User: The target is the bacterial molybdopterin synthase sulfur carrier subunit, and the binder is a nanobody.

Target sequence: MKIAFKLFASLADYLPAERKGNRVDLEVSSGTTVGELVRRFQVPERSAHLVLVNGVFVPAAERDRRTLADGDELAVWPPIAGG

Starting nanobody: EVQLVESGGGLVQAGGSLRLFCAASGFISDVIMDAWLRQAPGKRREWVADILPDGSTSYADSVKDRFTISRDNAKNTVSLQMNSLKPEDTAIYFCARALQGNVAALLLGGGGFDYWGQGTQVTVSS

In silico complex, binder last:
């Protein structure tokens, strides 16, 4: 199944070279969860603050249970970073 | 119609404490973030703290360990406890709320929030 994976702000550094800006389009197997994808790109758990699937909030406790579907968009924002 | 109304601002001496409140009128089922921002004279509005529906929080480094954001869903209020206040904390403080579907700008300086309060002045004297 195909999904869009977006990493915002400093998290974009975890995306691979084939990315387009802050987005990469992925082919993933059925049953892949939100938490699995975040770990696949080695985004630290503490760095994944706001997580949305198709604009809908995914609680931290639900990430390993929230499966992705064909055409989903997963977006991740980091915490407020120091100024 | 949703309205956000701040209260609790005022004048306080350095080292003191204040608690700000943000009262929301309206339905909260689609909220994805509540936040406090502030704007000092002559400066851009900056993000201070936010809270997510599962209770997760984040803070600007300048206020970390001194400020605490919290939410009371029964009262539909968000608060900001401000301890160990410094003159640098002097600003107009705004609460803001984002709903589903309008989140792309939240981390780019706060322009993407759906609702804003009118602001409350906090003045910290040295």
């Amino acid at each position: 199944m195909k999904i869009a994976f977006k990493l915002f702000a400093s998290l974009a550094d975890y995306l691979p070279a084939e990315r387009k800006g802050n987005r990469v389009d992925l082919e993933v197997s059925s049953g892949t969860t939100v938490g699995e994808l975040v770990r696949r790109f080695q985004v630290p758990e503490r760095s994944a603050h706001l997580v949305l699937v198709n604009g809908v909030f995914v609680p931290a406790a639900e990430r390993d249970r929230r499966t992705l579907a064909d055409g989903d968009e997963l977006a991740v924002w980091p915490p407020i970073a120091g100024g | 119609e949703v309205q956000l109304v701040e209260s609790g601002g005022g004048l306080v001496q350095a080292g003191g404490s204040l608690r700000l409140f943000c009262a929301a009128s309206g339905f909260i089922s689609d909220v994805i973030m509540d936040a406090w921002l502030r704007q000092a004279p002559g400066k851009r509005r900056e993000w201070v703290a936010d809270i997510l529906p599962d209770g997760s929080t984040s803070y600007a480094d300048s206020v970390k360990d001194r400020f605490t954001i919290s939410r009371d869903n029964a009262k539909n209020t968000v608060s900001l406890q401000m301890n160990s206040l410094k003159p640098e904390d002097t600003a107009i403080y705004f609460c803001a709320r984002a709903l589903q579907g309008n989140v792309a700008a939240l981390l780019l300086g706060g322009g993407g929030f759906d609702y804003w309060g009118q602001g409350t002045q906090v003045t910290v004297s040295s």

What site does the nanobody cover?

Reply: It covers a largely hydrophobic patch of strands and loops. Numbering each chain sequentially, without an antibody scheme, CDR2 lies against target His49, Leu50 and Phe57, CDR1 meets target Leu52, CDR3 reaches target Trp77, and the framework rests on target Ile80. All structures and outcomes here are computed, and none has experimental confirmation.

User: Should serine 56 to threonine, glutamine 100 to proline and leucine 107 to tyrosine go into affinity maturation?

Reply: Yes; together they boost predicted binding, making this variant the current lead. In CDR3, Leu107 only grazes target Trp77, whereas Tyr107 lies against target Trp77, Pro78 and Ile80 and hydrogen-bonds to the Pro78 backbone. Binder Thr56 and Pro100 make little contact, so the tyrosine is the likeliest contributor, though it is not tested alone.

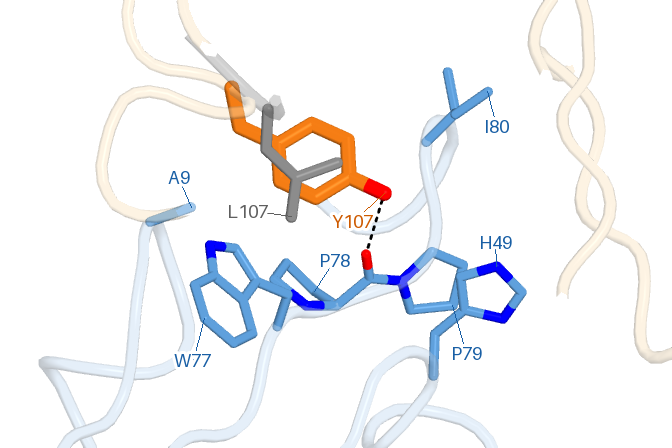
Leucine 107 to tyrosine, with the old side chain gray, the new one orange, and target residues including Trp77, Pro78 and Ile80 blue. Throughout, dashed lines are the polar contacts of just the one model drawn; the discussion ignores those that don't recur across predictions.

User: Is binding worse or better with aspartate 50 to isoleucine, alanine 104 to valine and tyrosine 107 to methionine?

Reply: Far worse, by prediction, and no reliable pose emerges. In the current lead, CDR2's Asp50 hydrogen-bonds to target His49, and CDR3's Ala104 sits against target Phe8. Isoleucine cannot make that bond, and methionine lacks the tyrosine's ring and hydroxyl, so several losses may combine.

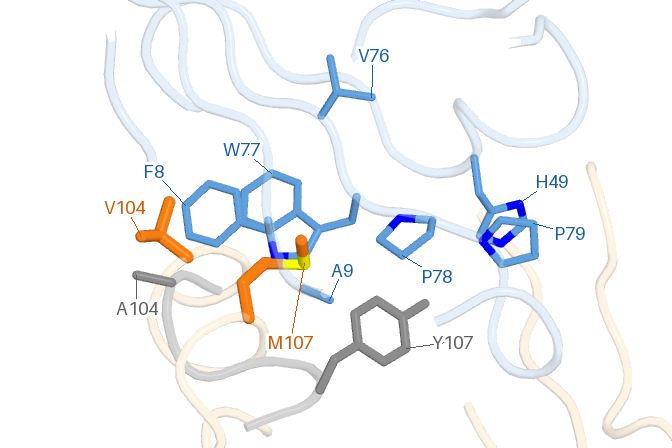
Tyrosine 107 to methionine and alanine 104 to valine, overlaid on the current lead's pose near target Phe8, Trp77 and Pro78.

User: Would leucine 52 to histidine, threonine 56 to asparagine and serine 58 to isoleucine hurt the binder's grip?

Reply: Yes, predicted binding weakens greatly, and the variant cannot be placed with confidence. In CDR2, Leu52 normally nestles among target His49, Leu50 and Phe57, while Ser58 hydrogen-bonds to target His49 and the Ile80 backbone. Histidine may be too polar for the first spot and isoleucine too bulky for the second.

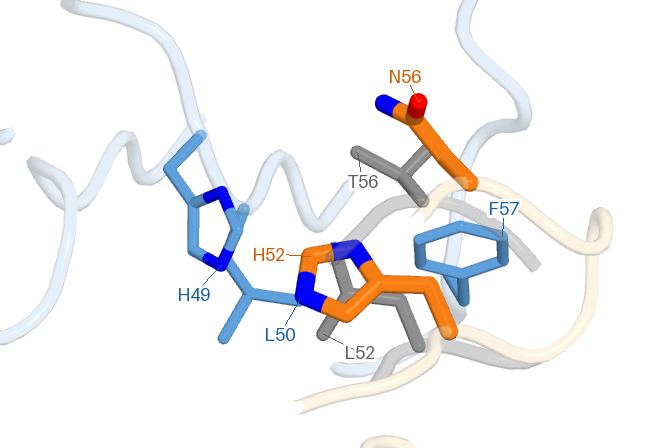
Leucine 52 to histidine and threonine 56 to asparagine, beside target His49, Leu50 and Phe57.

User: Assess whether proline 53 to phenylalanine, valine 103 to tryptophan and alanine 104 to glycine damage binding.

Reply: They do; modelled binding suffers badly, leaving no dependable pose. The original residues meet target Phe57, Trp77 and Phe8, respectively. Two large rings may not fit there, and glycine removes the methyl group facing Phe8.

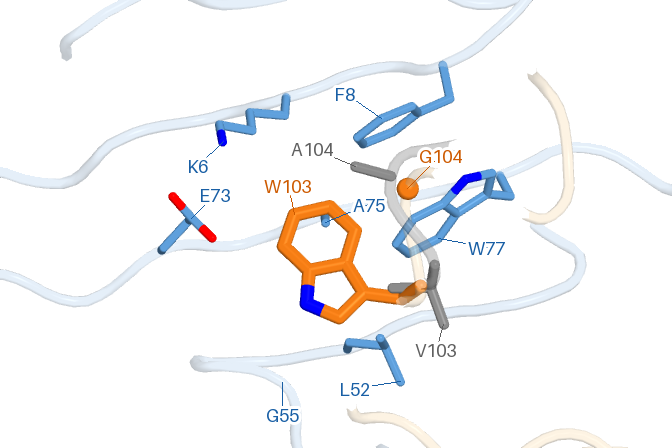
Valine 103 to tryptophan and alanine 104 to glycine, near target Phe8, Leu52 and Trp77.

User: Estimate whether tyrosine 59 to valine with tyrosine 107 to tryptophan improves, impairs or maintains binding.

Reply: It likely maintains predicted binding, so the current lead stays. Binder Trp107 keeps the bond to the target Pro78 backbone and also reaches target Ala9, Leu50 and Pro79. Meanwhile, binder position 59 loses its faint touch on target Ile80, and binder Ser58 its bond to target His49. Another aromatic hydrogen-bond donor seems acceptable at 107.

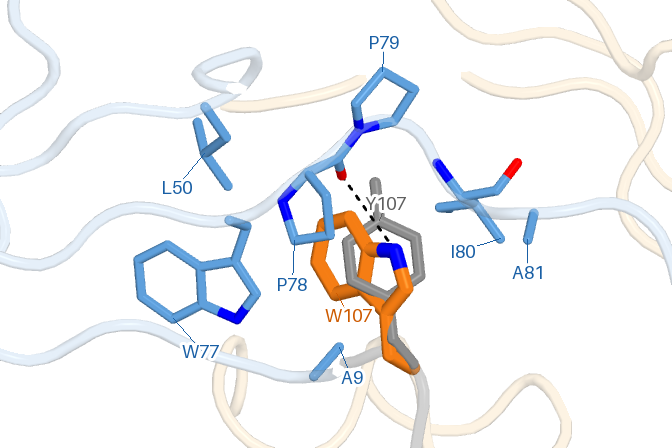
Tyrosine 107 to tryptophan, among target Ala9, Leu50, Trp77, Pro78 and Ile80.

User: Should isoleucine 32 to leucine and serine 58 to asparagine be carried forward?

Reply: No; they seem to undermine computed binding. In CDR1, residue 32 trades target Leu52 for Leu50 and Phe57. Binder Asn58 keeps contact with target Pro79 but loses the serine's hydrogen bonds and its fit against target His49, perhaps because it is larger.

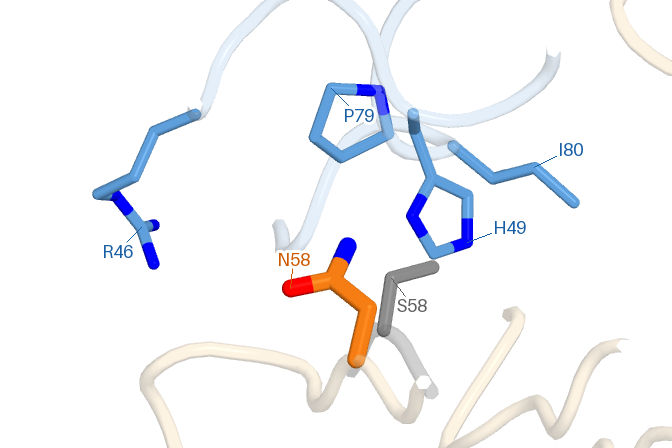
Serine 58 to asparagine, near target His49, Pro79 and Ile80.

User: Is binding worse or better with aspartate 30 to asparagine, serine 58 to alanine and leucine 106 to isoleucine?

Reply: Better, as predicted, and this variant becomes the current lead. Binder Ala58 stays against target His49 and Pro79 without the serine's hydrogen bonds, suggesting that small size matters more there. In CDR3, residue 106 exchanges glancing contact with target Leu50 and Trp77 for a seat against Ile80. Binder residue 30 has no lasting contact either way. The individual contributions cannot be separated.

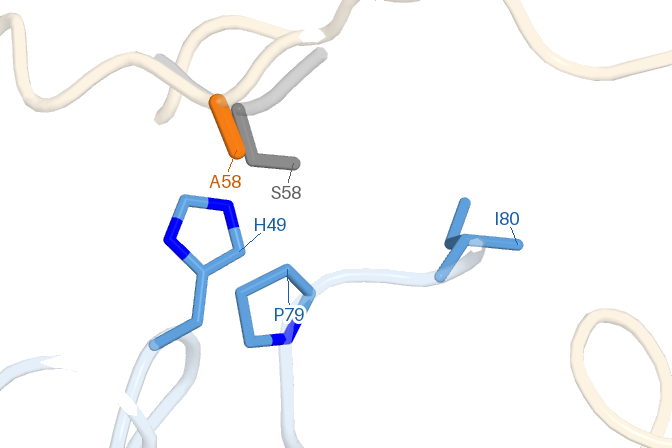
Serine 58 to alanine, beside target His49, Pro79 and Ile80.

User: Would proline 53 to serine, alanine 104 to tryptophan and isoleucine 106 to serine loosen the grip?

Reply: Yes, binding is expected to weaken sharply. Binder Trp104 makes fuller contact with target Phe8 and Trp77 than alanine does, but the serines only skim target Phe57 and Ile80, and binder Met33 loses Ile80 too. The lost hydrophobic contact may outweigh anything the ring adds.

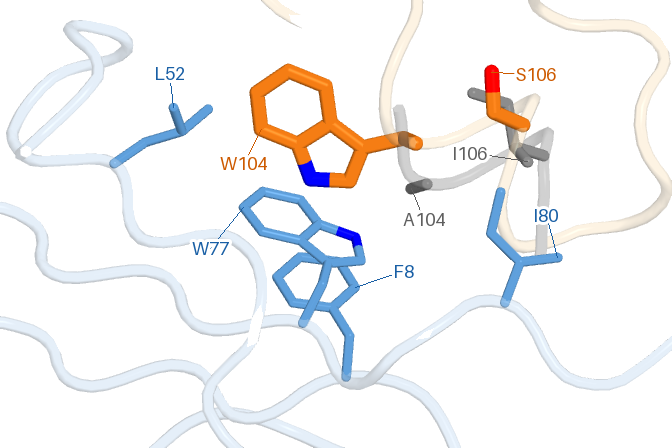
Alanine 104 to tryptophan and isoleucine 106 to serine, near target Phe8, Trp77 and Ile80.

User: Assess whether proline 100 to aspartate, alanine 104 to leucine and tyrosine 107 to leucine damage binding.

Reply: They do; predicted binding suffers, and the pose shifts. Binder Asp100 loses the proline's contact with target Gly55, and binder Leu104 makes only light contact. Of the tyrosine's target partners, Leu107 retains just Ile80, consistent with the ring and its hydrogen bond steadying CDR3.

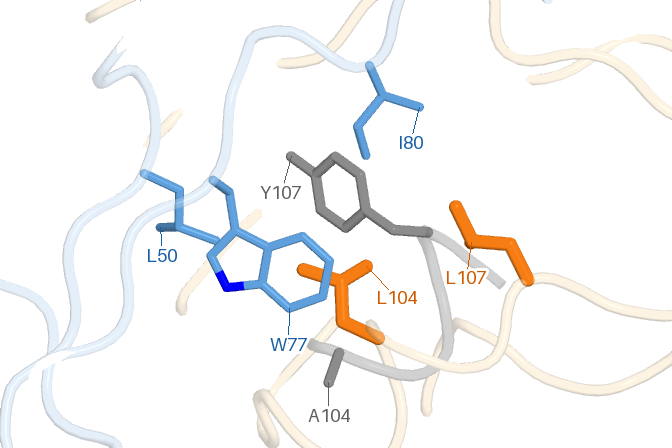
Tyrosine 107 to leucine and alanine 104 to leucine near target Leu50, Trp77 and Ile80, with the earlier binder overlaid on the new pose.

User: Estimate how valine 103 to isoleucine with isoleucine 106 to leucine affects binding.

Reply: It likely maintains modelled binding, and the current lead is kept. Binder residue 103 still meets target Leu50 and Trp77, and residue 106 still meets target Ile80. These conservative mutations appear to cover the same hydrophobic surfaces.

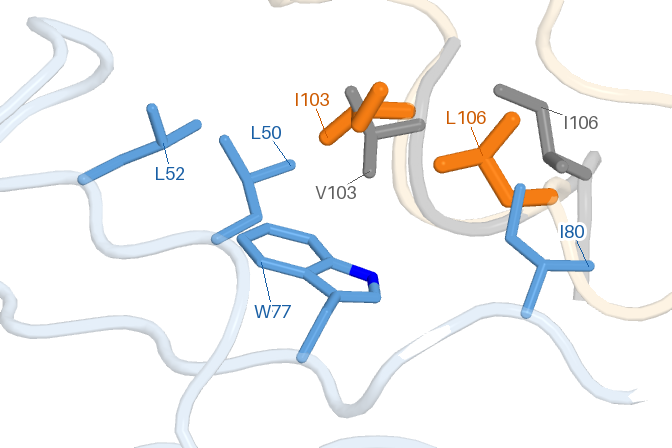
Valine 103 to isoleucine and isoleucine 106 to leucine, beside target Leu50, Trp77 and Ile80.

User: Should threonine 57 to leucine, proline 100 to serine and tyrosine 107 to glutamate go into affinity maturation?

Reply: No; they are predicted to undermine binding. Binder Glu107 holds none of the tyrosine's contacts, binder Ser100 only brushes target Gly55, and the pose moves. Binder position 57 stays marginal. A charged carboxylate probably suits the nonpolar surface around target Trp77 and Ile80 poorly.

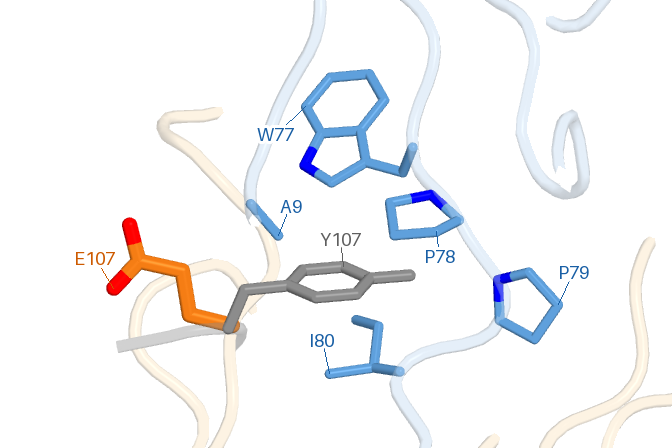
Tyrosine 107 to glutamate, near target Trp77, Pro78 and Ile80.

User: Is binding worse or better with proline 53 to isoleucine, alanine 104 to glycine and isoleucine 106 to phenylalanine?

Reply: Worse, in the prediction. Binder residues 53 and 106 still meet target Phe57 and Ile80, respectively, and glycine gives up only a faint touch on target Phe8. Binder Tyr107 even gains hydrogen bonds to the target backbone, so the contacts do not explain the decline.

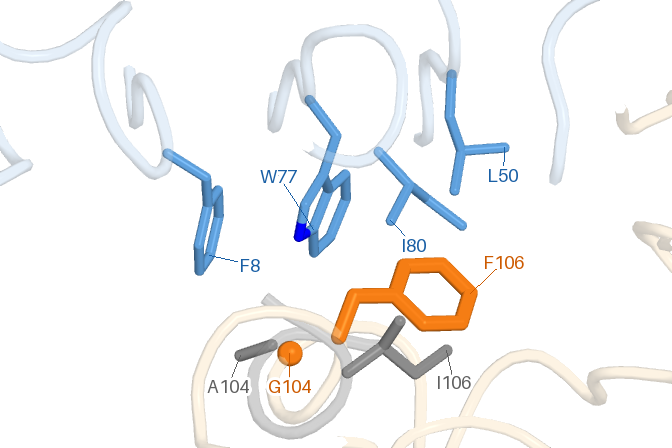
Isoleucine 106 to phenylalanine and alanine 104 to glycine, near target Phe8, Trp77 and Ile80.

User: Would aspartate 50 to tryptophan, threonine 56 to isoleucine and valine 103 to asparagine hurt the grip?

Reply: Yes, computed binding falls steeply, with no trustworthy pose to inspect. Tryptophan replaces the small carboxylate bonded to target His49, while asparagine brings a polar amide to where valine meets target Leu50 and Trp77. Either could be disruptive.

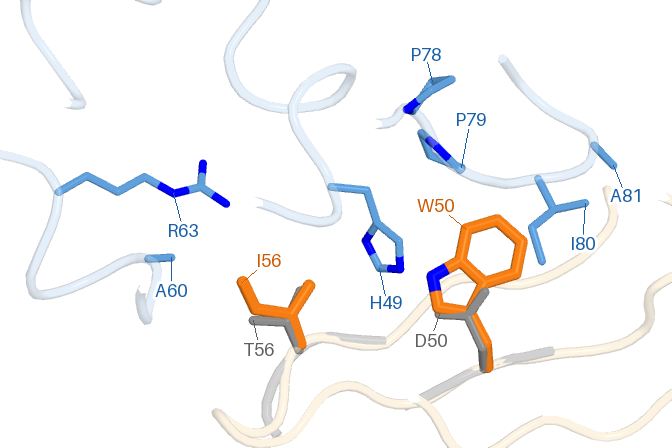
Aspartate 50 to tryptophan and threonine 56 to isoleucine, overlaid on the current lead's pose near target His49, Ala60 and Ile80.

User: Assess whether isoleucine 32 to valine and leucine 108 to glutamate damage binding.

Reply: They don't; predicted binding improves, and this variant becomes the current lead. Binder Val32 touches target Leu50 and Leu52, where isoleucine reaches only Leu50. Binder residue 108 has no stable target contact in either form. Valine may fit more neatly, or glutamate may suit an exposed position, but neither mutation is isolated.

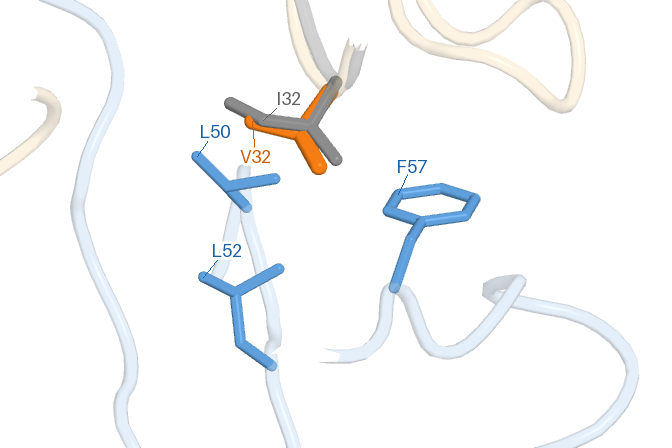
Isoleucine 32 to valine, beside target Leu50, Leu52 and Phe57.

User: Estimate whether aspartate 54 to asparagine, threonine 57 to tyrosine and isoleucine 106 to valine improve, impair or maintain binding.

Reply: They likely impair predicted binding. In CDR2, Asn54 stays against target Phe57 and Pro59 but loses the aspartate's hydrogen bond to the target Ala60 backbone. The binder's shorter Val106 hardly reaches target Ile80, and its residue 57 remains peripheral. Both the lost bond and the looser fit may contribute.

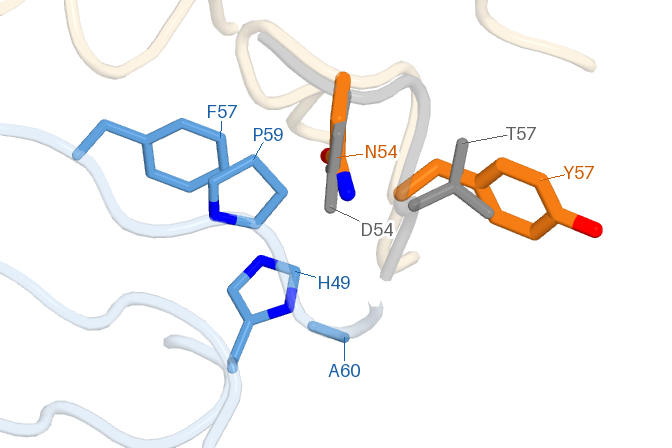
Aspartate 54 to asparagine and threonine 57 to tyrosine, near target His49, Phe57, Pro59 and Ala60.

User: Should valine 103 to leucine, alanine 104 to valine and tyrosine 107 to isoleucine be carried forward?

Reply: No; they severely undermine modelled binding. Binder positions 103 and 104 keep their partners. Binder Ile107 still meets target Trp77 and Ile80 but loses target Ala9 and Pro78, including the backbone bond. Hydrophobicity alone seems insufficient at 107, though the other mutations may share the cost.

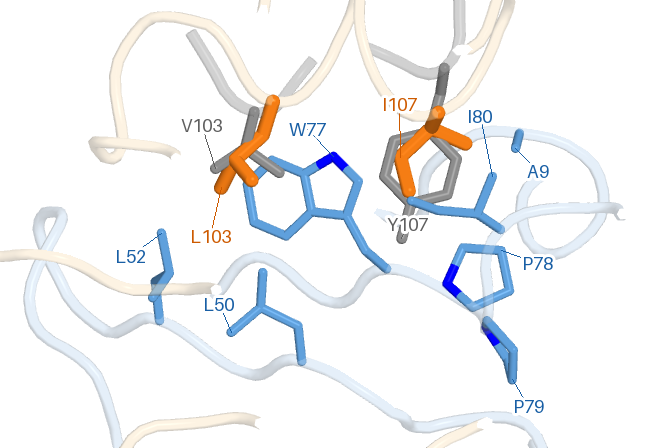
Tyrosine 107 to isoleucine and valine 103 to leucine, among target Ala9, Leu50, Trp77, Pro78 and Ile80.

User: Is binding worse or better with proline 53 to tyrosine, aspartate 54 to tryptophan and threonine 56 to histidine?

Reply: Much worse, as computed, and the pose is uncertain. In the current lead, this compact CDR2 stretch lies along target Phe57, Pro59 and Ala60. Three aromatic side chains may crowd it, while also removing the carboxylate that bonds to Ala60.

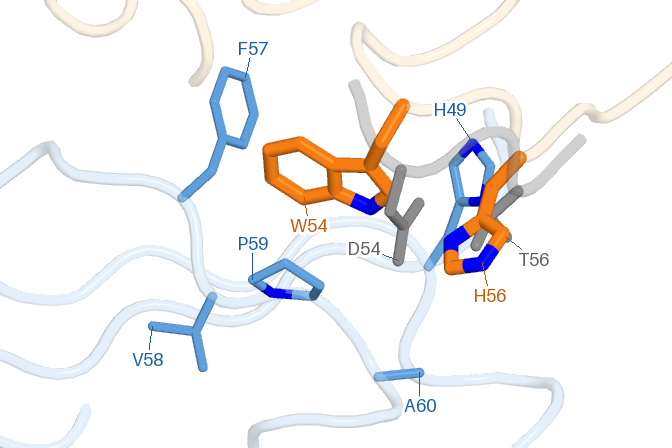
Aspartate 54 to tryptophan and threonine 56 to histidine, near target His49, Phe57, Pro59 and Ala60.

User: Would leucine 52 to glutamine, valine 103 to phenylalanine and alanine 104 to leucine hurt the grip?

Reply: Yes, predicted binding weakens greatly. All three keep their target partners, and binder Gln52 adds hydrogen bonds to target His49, although binder Met33 loses target Ile80. The contacts hardly explain so large a drop; burying an amide or crowding CDR3 might.

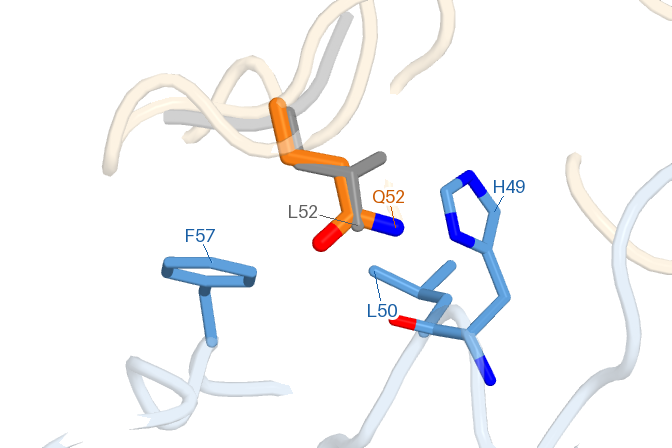
Leucine 52 to glutamine, beside target His49, Leu50 and Phe57.

User: Assess whether proline 53 to valine and aspartate 54 to methionine damage binding.

Reply: They do; expected binding suffers heavily. Both residues still touch target Phe57, but the bond to target Ala60 disappears. Binder Val32 and Pro100 also lose their contacts, suggesting that the proline and aspartate pair helps seat the other loops.

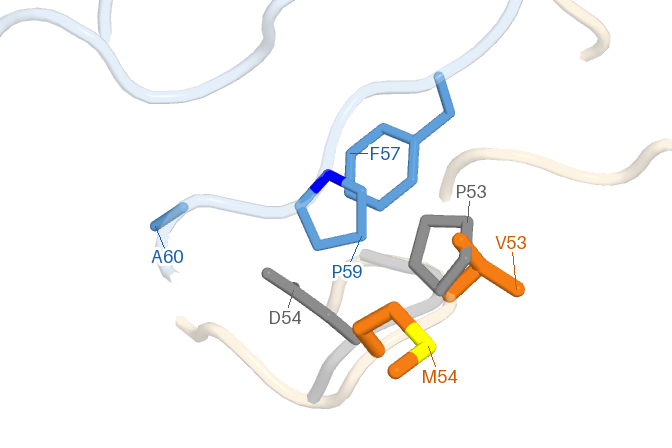
Aspartate 54 to methionine and proline 53 to valine, beside target Phe57, Pro59 and Ala60.

User: Which design is best overall?

Reply: The current lead, which has a confidently modelled interface and far better predicted binding than the start. It carries aspartate 30 to asparagine, isoleucine 32 to valine, serine 56 to threonine, serine 58 to alanine, glutamine 100 to proline, leucine 106 to isoleucine, leucine 107 to tyrosine and leucine 108 to glutamate.

Its sequence is: EVQLVESGGGLVQAGGSLRLFCAASGFISNVVMDAWLRQAPGKRREWVADILPDGTTAYADSVKDRFTISRDNAKNTVSLQMNSLKPEDTAIYFCARALPGNVAAIYEGGGGFDYWGQGTQVTVSS

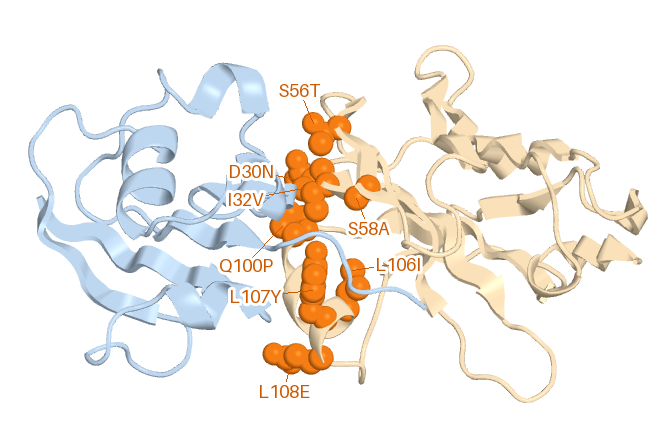
The final complex, with the target pale blue, the binder pale orange and side chains that differ from the start as orange spheres.

User: What does this target want from a binder?

Reply: The mutations come in groups, so each preference is an inference. In CDR3, the predictions favor an aromatic hydrogen-bond donor at 107, tyrosine or tryptophan, covering target Trp77 and Ile80 and bonding to the Pro78 backbone. They also favor valine or isoleucine at 103 against target Leu50 and Trp77, alanine at 104 beside target Phe8, and isoleucine or leucine at 106 against target Ile80.

In CDR2, they favor Asp50 and Asp54 for hydrogen bonds to target His49 and Ala60, binder Leu52 and Pro53 against target Phe57, and a small residue at 58. In CDR1, valine at 32 appears to suit target Leu50 and Leu52.

The predictions disfavor nonaromatic residues at 107, replacing either CDR2 aspartate or binder Pro53, large rings at 103 and 104, and polar side chains at the binder's hydrophobic positions 52, 103 and 106. Extra contacts alone do not reliably improve predicted binding.